# Reading the interface of a minibinder for a DUF4174 protein

A loop tryptophan marks the binding site on this target, a DUF4174 domain-containing protein from Rhodobacterales. Against it lies a 63-residue minibinder made of two helices.

Target sequence: MKPILTAVFAGLFALPLTAQEAADTIATVPGPSIFIDGTDVELKQFLWKNRPLIVFADSPDDPRFVQQMELLTKRADELAQRDVVVLTDTDPDARGPLRQRLHPRGFMLVLMVKDGTIYLRKPLPWDVREISRTIDKLPMRQQEIRERRAAPGADKTTGPS

Starting binder sequence: MSEADKAEDEKYRKAIRKEFLKQMAEVKAKVKADPGNEALRAEYKMYKNRFKAWKKEVKMLEQ

In silico complex, binder last:
Amino acid sequence: MKPILTAVFAGLFALPLTAQEAADTIATVPGPSIFIDGTDVELKQFLWKNRPLIVFADSPDDPRFVQQMELLTKRADELAQRDVVVLTDTDPDARGPLRQRLHPRGFMLVLMVKDGTIYLRKPLPWDVREISRTIDKLPMRQQEIRERRAAPGADKTTGPS
Amino acid sequence: MSEADKAEDEKYRKAIRKEFLKQMAEVKAKVKADPGNEALRAEYKMYKNRFKAWKKEVKMLEQ
């Protein structure tokens, strides 16, 4: 598996040329873009890179969906540190690829590991501290922690700090 | 999960495993060609550790 050097810029790319383009380009480079609309998403782009946390609901107004998204948003950094991406699907009528594979009913969380295997399903909102502890039991997660401590960090392109 | 979904999942896992083993074999060949290179040996050890951890995870998650 190749390390992913897709952090796209800071060391390799020209900065935007105008202040307005800079605002639109750099300001819209979402540091915490772990939240992705999952209604028409295939999982293969995430294999070996991320742990998908898929949040299904029958509508965006489902109280459990609202509660879950608030919980995830407040601790998005903890999820990102564990390579989590949050894929939301609140449109059952679209019958998107995730729904066809996972067959949710109503509100449902699905957490997958990096090889696409389902780790857990939960029919109720789940606290990020518990999600984090559950992921931290994974052998791959423990290995990743060791490697990140040893990695030079040369692939971080999070702009100047 | 349908039989077709299971078969597709197995294909993806086999492809990921095959690619992982290919990368590990490539680094192993580099170590063999340059056995005094500590960086290559460390890289190979890293791939071995990733593969071992992944196998443990597969077993942990098998039903």

The structures and binding outcomes here are all computed predictions, not measured results. Each variant places mutations in the working design, the best binder so far, and is compared with it.

## 1. F20->L + E57->S

Binder F20, in helix 1, rests on target W48. Binder E57, in helix 2, lies against target V113, L138, P139 and M140 and hydrogen bonds to the M140 backbone. What happens when both shrink?

Result: The calculation disfavors the pair. Binder L20 still meets target W48, but S57 trades its contacts for a hydrogen bond to target D115. The binder shifts, and its I16 leaves target L47 and W48. Lost packing may be the cost, though neither mutation is isolated.

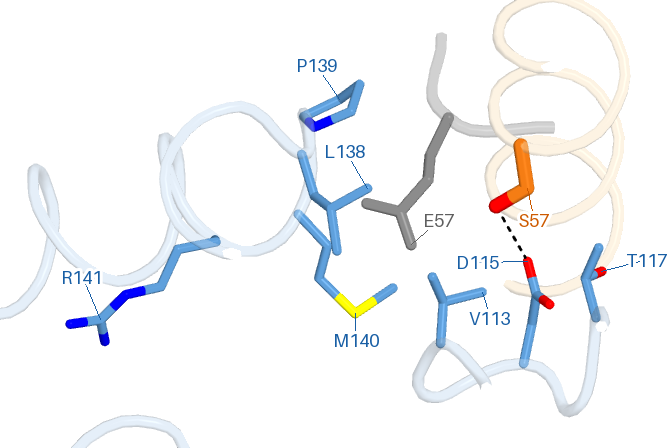
E57->S near target D115 and M140, with the old side chain gray, the new one orange and target residues blue. Dashes in these pictures mark polar contacts in a single prediction; the text counts only contacts that most of the models share.

## 2. Y12->I

Binder Y12, in helix 1, leans on target L47. How does a smaller, branched side chain fare?

Result: Y12->I is favored and enters the working design. Isoleucine keeps the contact with target L47, while the pose shifts and binder I16 loses it. Removing the ring may let the helix settle differently, but no new contact explains the gain.

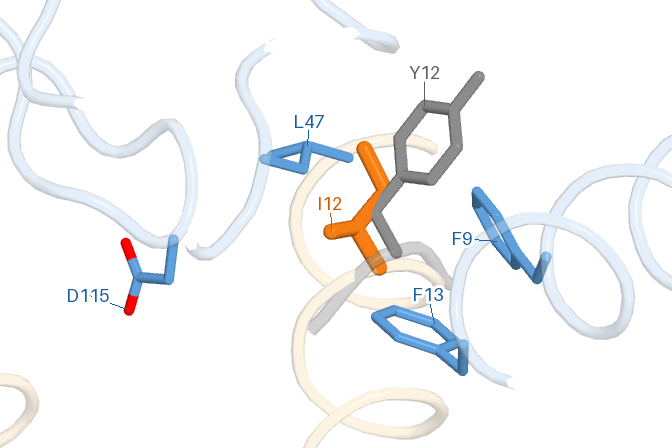
Y12->I with target L47 and D115, the old binder overlaid on the new pose.

## 3. I12->L + E57->D

Binder I12 touches target L47, and binder E57 spans target V113 and L138 through M140. Do two conservative mutations matter?

Result: This variant is disfavored. The leucine only grazes target R101. Aspartate keeps the backbone hydrogen bond but loses target V113 and P139, and binder W54 parts from target M140. Sparser packing is a plausible cause, and either mutation could be responsible.

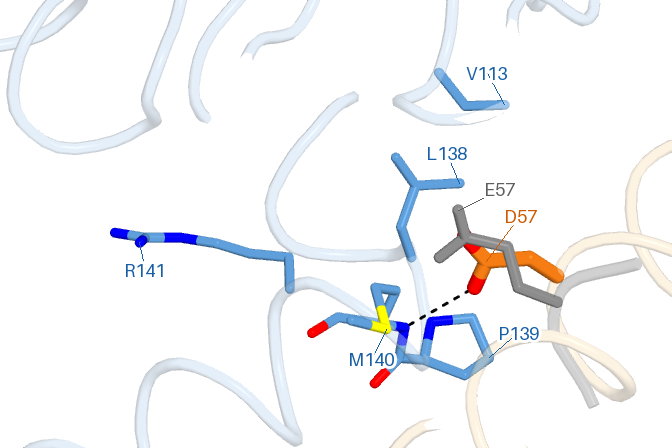
E57->D beside target V113, L138, P139 and M140.

## 4. D9->N

Binder D9, in helix 1, forms a salt bridge with target R101. What follows from swapping the acid for a neutral amide?

Result: The calculation favors D9->N, which is carried forward. In a shifted pose, binder N9 meets target T117 and hydrogen bonds to the backbone of target I118. Binder D5 gains target I118 and a salt bridge to target R121, while binder I12 moves from target L47 to T117.

Unlike a carboxylate, an amide can donate hydrogen bonds as well as accept them, which suits exposed backbone. The new network appears to outweigh the old salt bridge and some lost helix 2 packing.

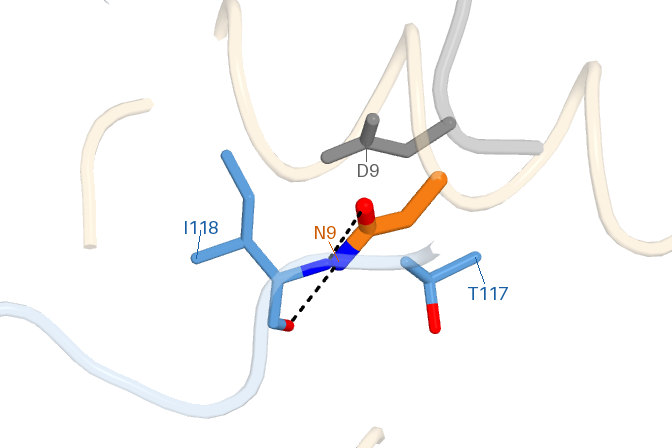
D9->N with target T117 and I118, the old binder overlaid on the new pose.

## 5. E26->V + R50->K

Binder E26, in helix 1, has no lasting target contact, while R50, in helix 2, forms a salt bridge with target E147. What do valine and lysine change?

Result: The calculation shows no clear preference, so the working design stays. Binder K50 leaves target E147 for target L12, binder E19 gains target F9, and binder A53 loses target P139. These exchanges may cancel.

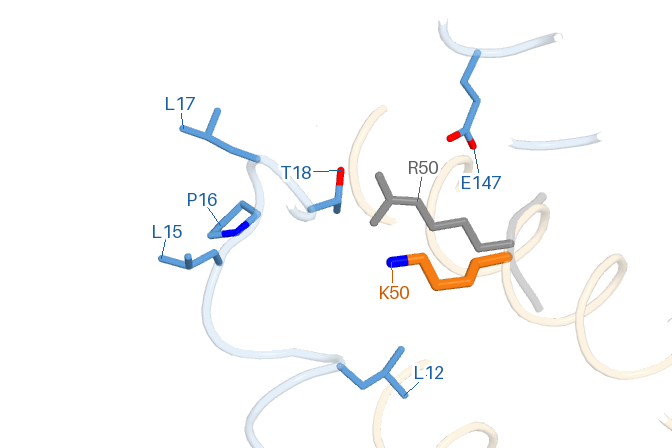
R50->K with target L12, L15 and E147.

## 6. Q23->H

Binder Q23, in helix 1, just brushes target F13. Does a ring here make a difference?

Result: The variant comes out about level and is not kept. Histidine lies more fully against target F13, but that contact seems to add little predicted affinity.

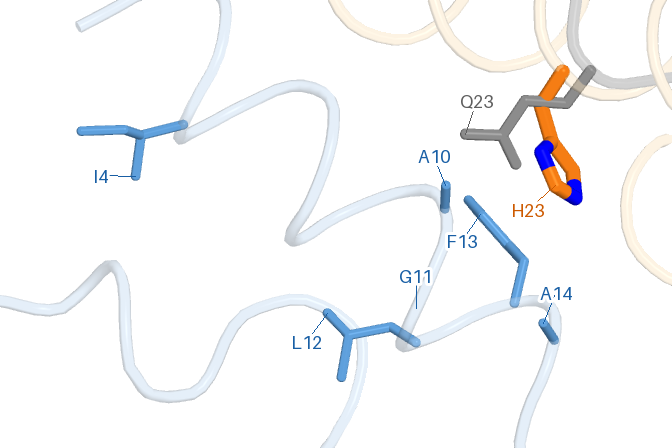
Q23->H near target L12, F13 and A14.

## 7. E10->R + F20->N

In the working design, neither E10 nor F20 of helix 1 holds a steady target contact. How do a charge reversal and a small amide fare together?

Result: The pair is favored, and both join the working design. Binder N20 rests on target F13, while R10 still has no steady partner. Replacing an unused hydrophobic ring or altering the overall charge could help, but the effects cannot be separated.

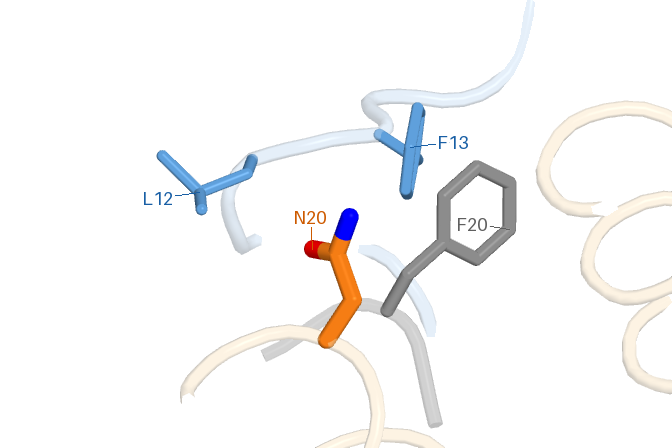
F20->N beside target L12 and F13.

## 8. D5->Y

Binder D5, early in helix 1, touches target I118 and pairs with the charge of target R121. What does a large aromatic side chain do here?

Result: Tyrosine is disfavored by the calculation. It contacts target L102, I118 and R121 and hydrogen bonds to the L102 backbone. However, the salt bridge disappears, as does the bond from binder N9 to target I118. Those polar links are probably worth more than the added surface.

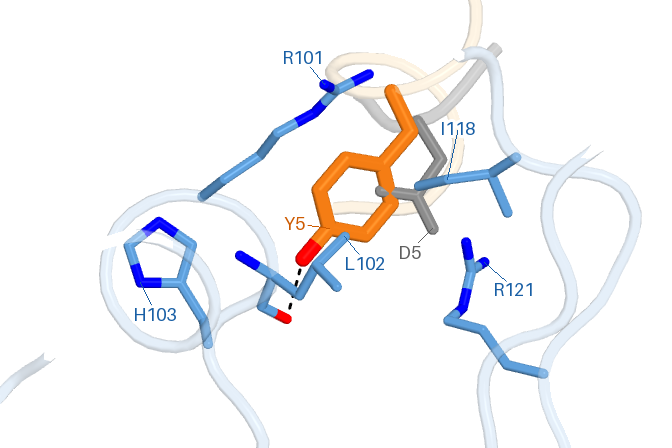
D5->Y among target L102, I118 and R121.

## 9. I16->A + Y47->I

Binder I16, in helix 1, sits against target W48 and D115, and binder Y47, in helix 2, against target F13. What comes of trimming both?

Result: The calculation favors this variant, making it the working design. Binder A16 only skims target W48, as I47 does target L12. Meanwhile binder E19 reaches target F9, and binder Q23 hydrogen bonds to the F9 backbone. Less bulk may let this hydrophobic target segment fit better, though neither mutation can take sole credit.

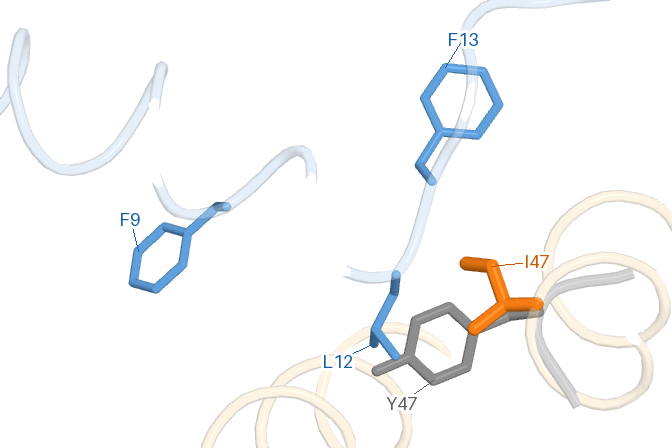
Y47->I with target F9, L12 and F13.

## 10. Q23->H

Binder Q23 now lies against target F9 and bonds to its backbone. How does histidine fare in this setting?

Result: It is neither favored nor disfavored, and glutamine stays. Binder H23 lightly touches target F13, and binder E19 loses target F9. A new contact between binder N20 and target F13 may compensate.

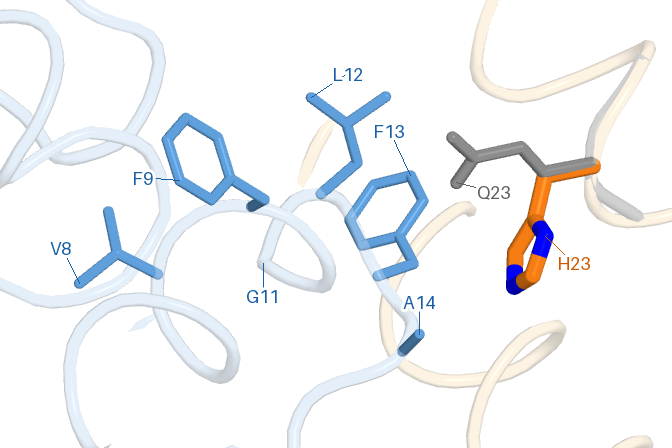
Q23->H near target F9, L12 and F13.

## 11. N20->L + E57->R

Binder N20 contacts target L12, while binder E57 lies along target L138 through M140 and bonds to the M140 backbone. What is the effect of a nonpolar side chain and a reversed charge?

Result: The prediction hardly moves, and neither mutation is kept. Binder L20 finds target W48, and R57 retains target L138 and P139 without the hydrogen bond. As the pose shifts, new binder contacts with target G116, I118 and Y119 may offset the losses. Glutamate at 57 thus seems replaceable in some settings.

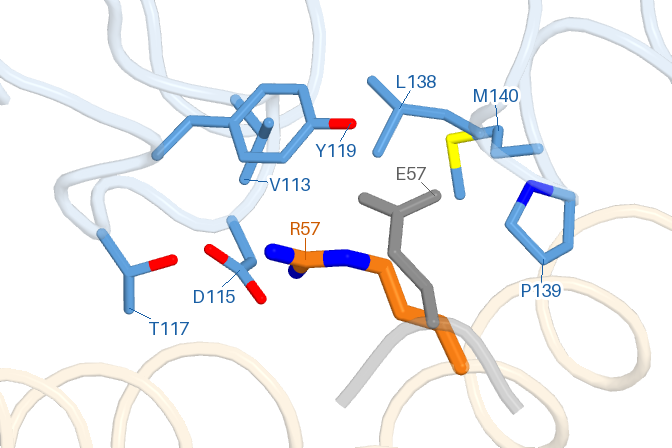
E57->R with target D115, L138, P139 and M140.

## 12. V58->K

Binder V58, in helix 2, is at the edge of contact with target D115. What does a positive charge near that acid do?

Result: The calculation rates the two alike, so valine remains. Lysine forms no lasting target contact, suggesting that a nearby opposite charge is not enough to make a salt bridge.

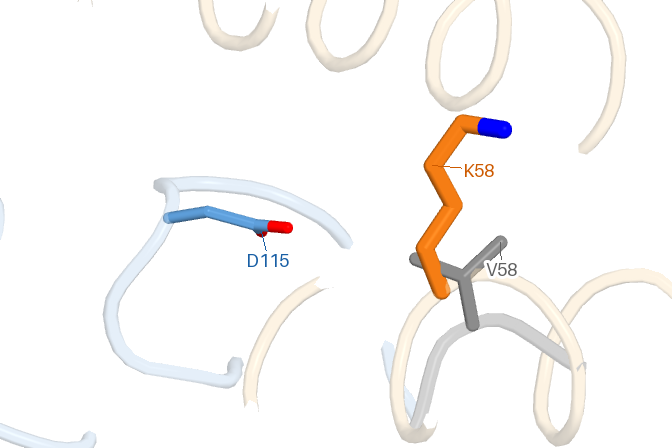
V58->K near target D115.

## 13. Q23->Y

Binder Q23 holds target F9 through packing and a backbone hydrogen bond. How does tyrosine compare?

Result: The outcome is essentially a tie, leaving the working design unchanged. The ring settles on target A7 and A10 instead, so this target segment appears to offer several comparable resting places.

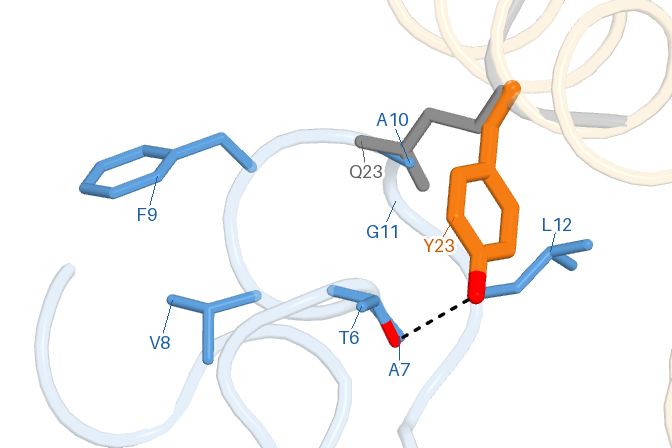
Q23->Y beside target A7, F9 and A10.

## 14. N9->E + Q23->L

Binder N9 touches target T117 and bonds to the target I118 backbone, and binder Q23 engages target F9. What if the first becomes an acid and the second nonpolar?

Result: The combination is disfavored. Binder L23 still touches target F9, and binder E9 keeps the asparagine's contacts while adding a salt bridge to target R101. Yet binder D5 loses target I118 and R121, and binder M1 loses I118 too.

Both acids tried at position 9 pair with target R101, and both times the salt bridge from binder D5 is absent. The two arrangements may compete, although Q23->L could share the blame.

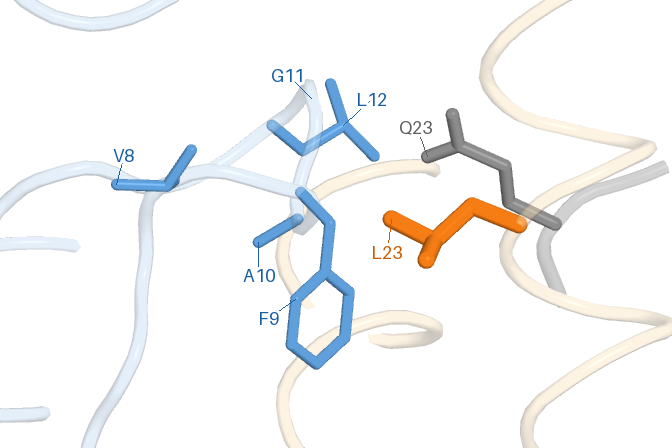
Q23->L near target V8, F9 and A10.

## 15. R50->M

Binder R50 lies against target E147 in a salt bridge. What happens with a long, uncharged replacement?

Result: Predicted binding is about the same, and arginine is retained. Methionine nestles against target M140, Q143 and E144, where packing may stand in for the charge pair.

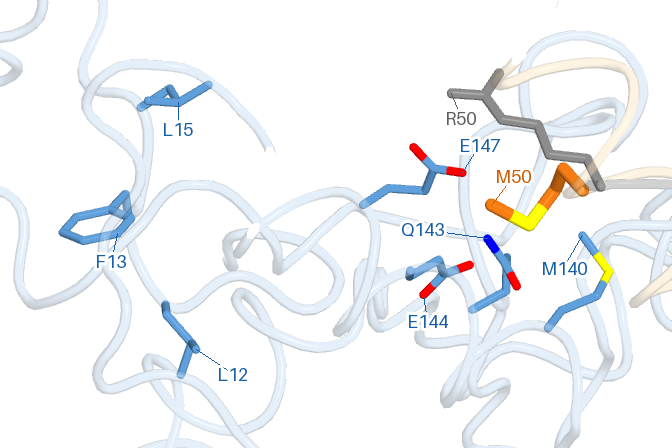
R50->M among target M140, Q143, E144 and E147.

## 16. L61->P

Binder L61, near the end of helix 2, covers target V113 and Y119. How does proline fare?

Result: The calculation leans neither way, so leucine stays. Proline has no steady target contact, while binder R13 gains packing against target D115. So close to the chain's end, disturbing the helix may cost little.

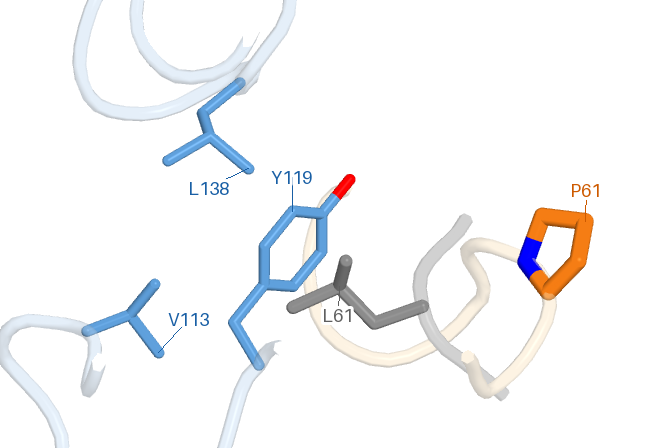
L61->P with target V113, Y119 and L138.

## 17. R13->G + N20->P

Binder R13, in helix 1, forms a salt bridge with target D115 and a hydrogen bond with target T117. Binder N20 touches target L12. What do glycine and proline bring?

Result: The calculation disfavors them. Binder G13 keeps only a faint contact with target T117, and P20 meets target W48. Losing arginine's polar links probably hurts, and both new residues tend to destabilize the middle of a helix. Their shares are unresolved.

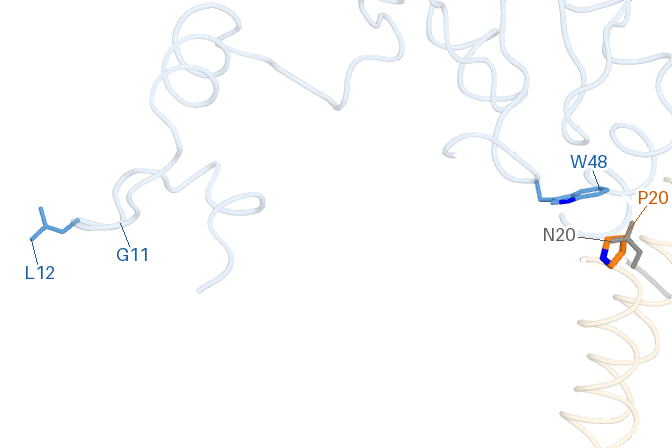
N20->P near target G11, L12 and W48.

## 18. E8->L + K22->R

In helix 1, binder E8 grazes target R101 and binder K22 grazes target F9. Does changing these rim positions matter?

Result: No clear difference emerges, and the working design stands. Binder L8 lightly touches target R101 and I118, while R22 has no steady partner. The shifted pose adds a hydrogen bond from the binder A16 backbone to target W48 but sheds contacts with target F9 and L12, perhaps an even trade.

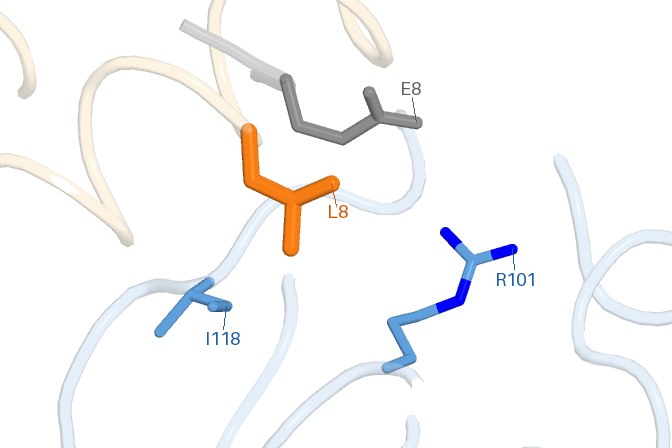
E8->L beside target R101 and I118.

## What the target wants from a binder

The best design overall carries D9->N + E10->R + Y12->I + I16->A + F20->N + Y47->I, and the calculation favors it over the start by a wide margin.

Final binder sequence: MSEADKAENRKIRKAARKENLKQMAEVKAKVKADPGNEALRAEYKMIKNRFKAWKKEVKMLEQ

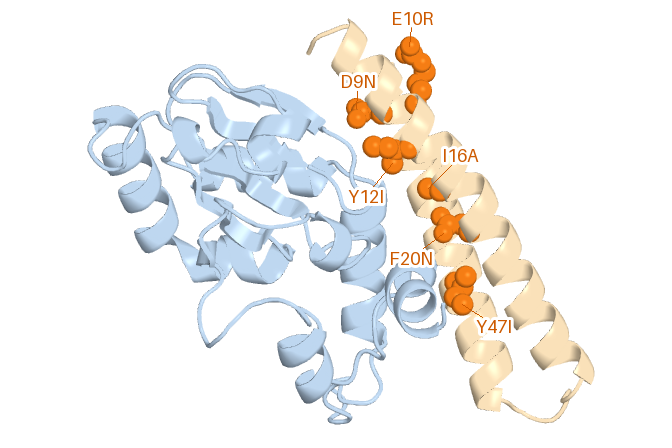
The final complex, with the target pale blue, the binder pale orange and side chains that differ from the start as orange spheres.

On helix 1, the predictions favor a polar network: aspartate at 5 facing target R121, a neutral amide at 9 bonded to the target I118 backbone, and probably arginine at 13 linking target D115 and T117. Isoleucine is preferred to tyrosine at 12. Smaller side chains at 16 and 47 are favored as a pair, as is arginine at 10 with asparagine at 20.

On helix 2, binder W54 sits against target W48, D115 and M140, and binder A53 against target P139, M140 and Q143. Both look central in the model, though neither is varied. Position 57 seems to suit a long side chain that reaches target P139. Binder positions 23, 50, 58 and 61 accept some substitutions with little predicted change.

The predictions argue against tyrosine at 5 and, less firmly because the mutations come in pairs, against shortening 57 or combining glycine and proline within helix 1. They also disfavor an acid at 9, even though it makes a salt bridge with target R101.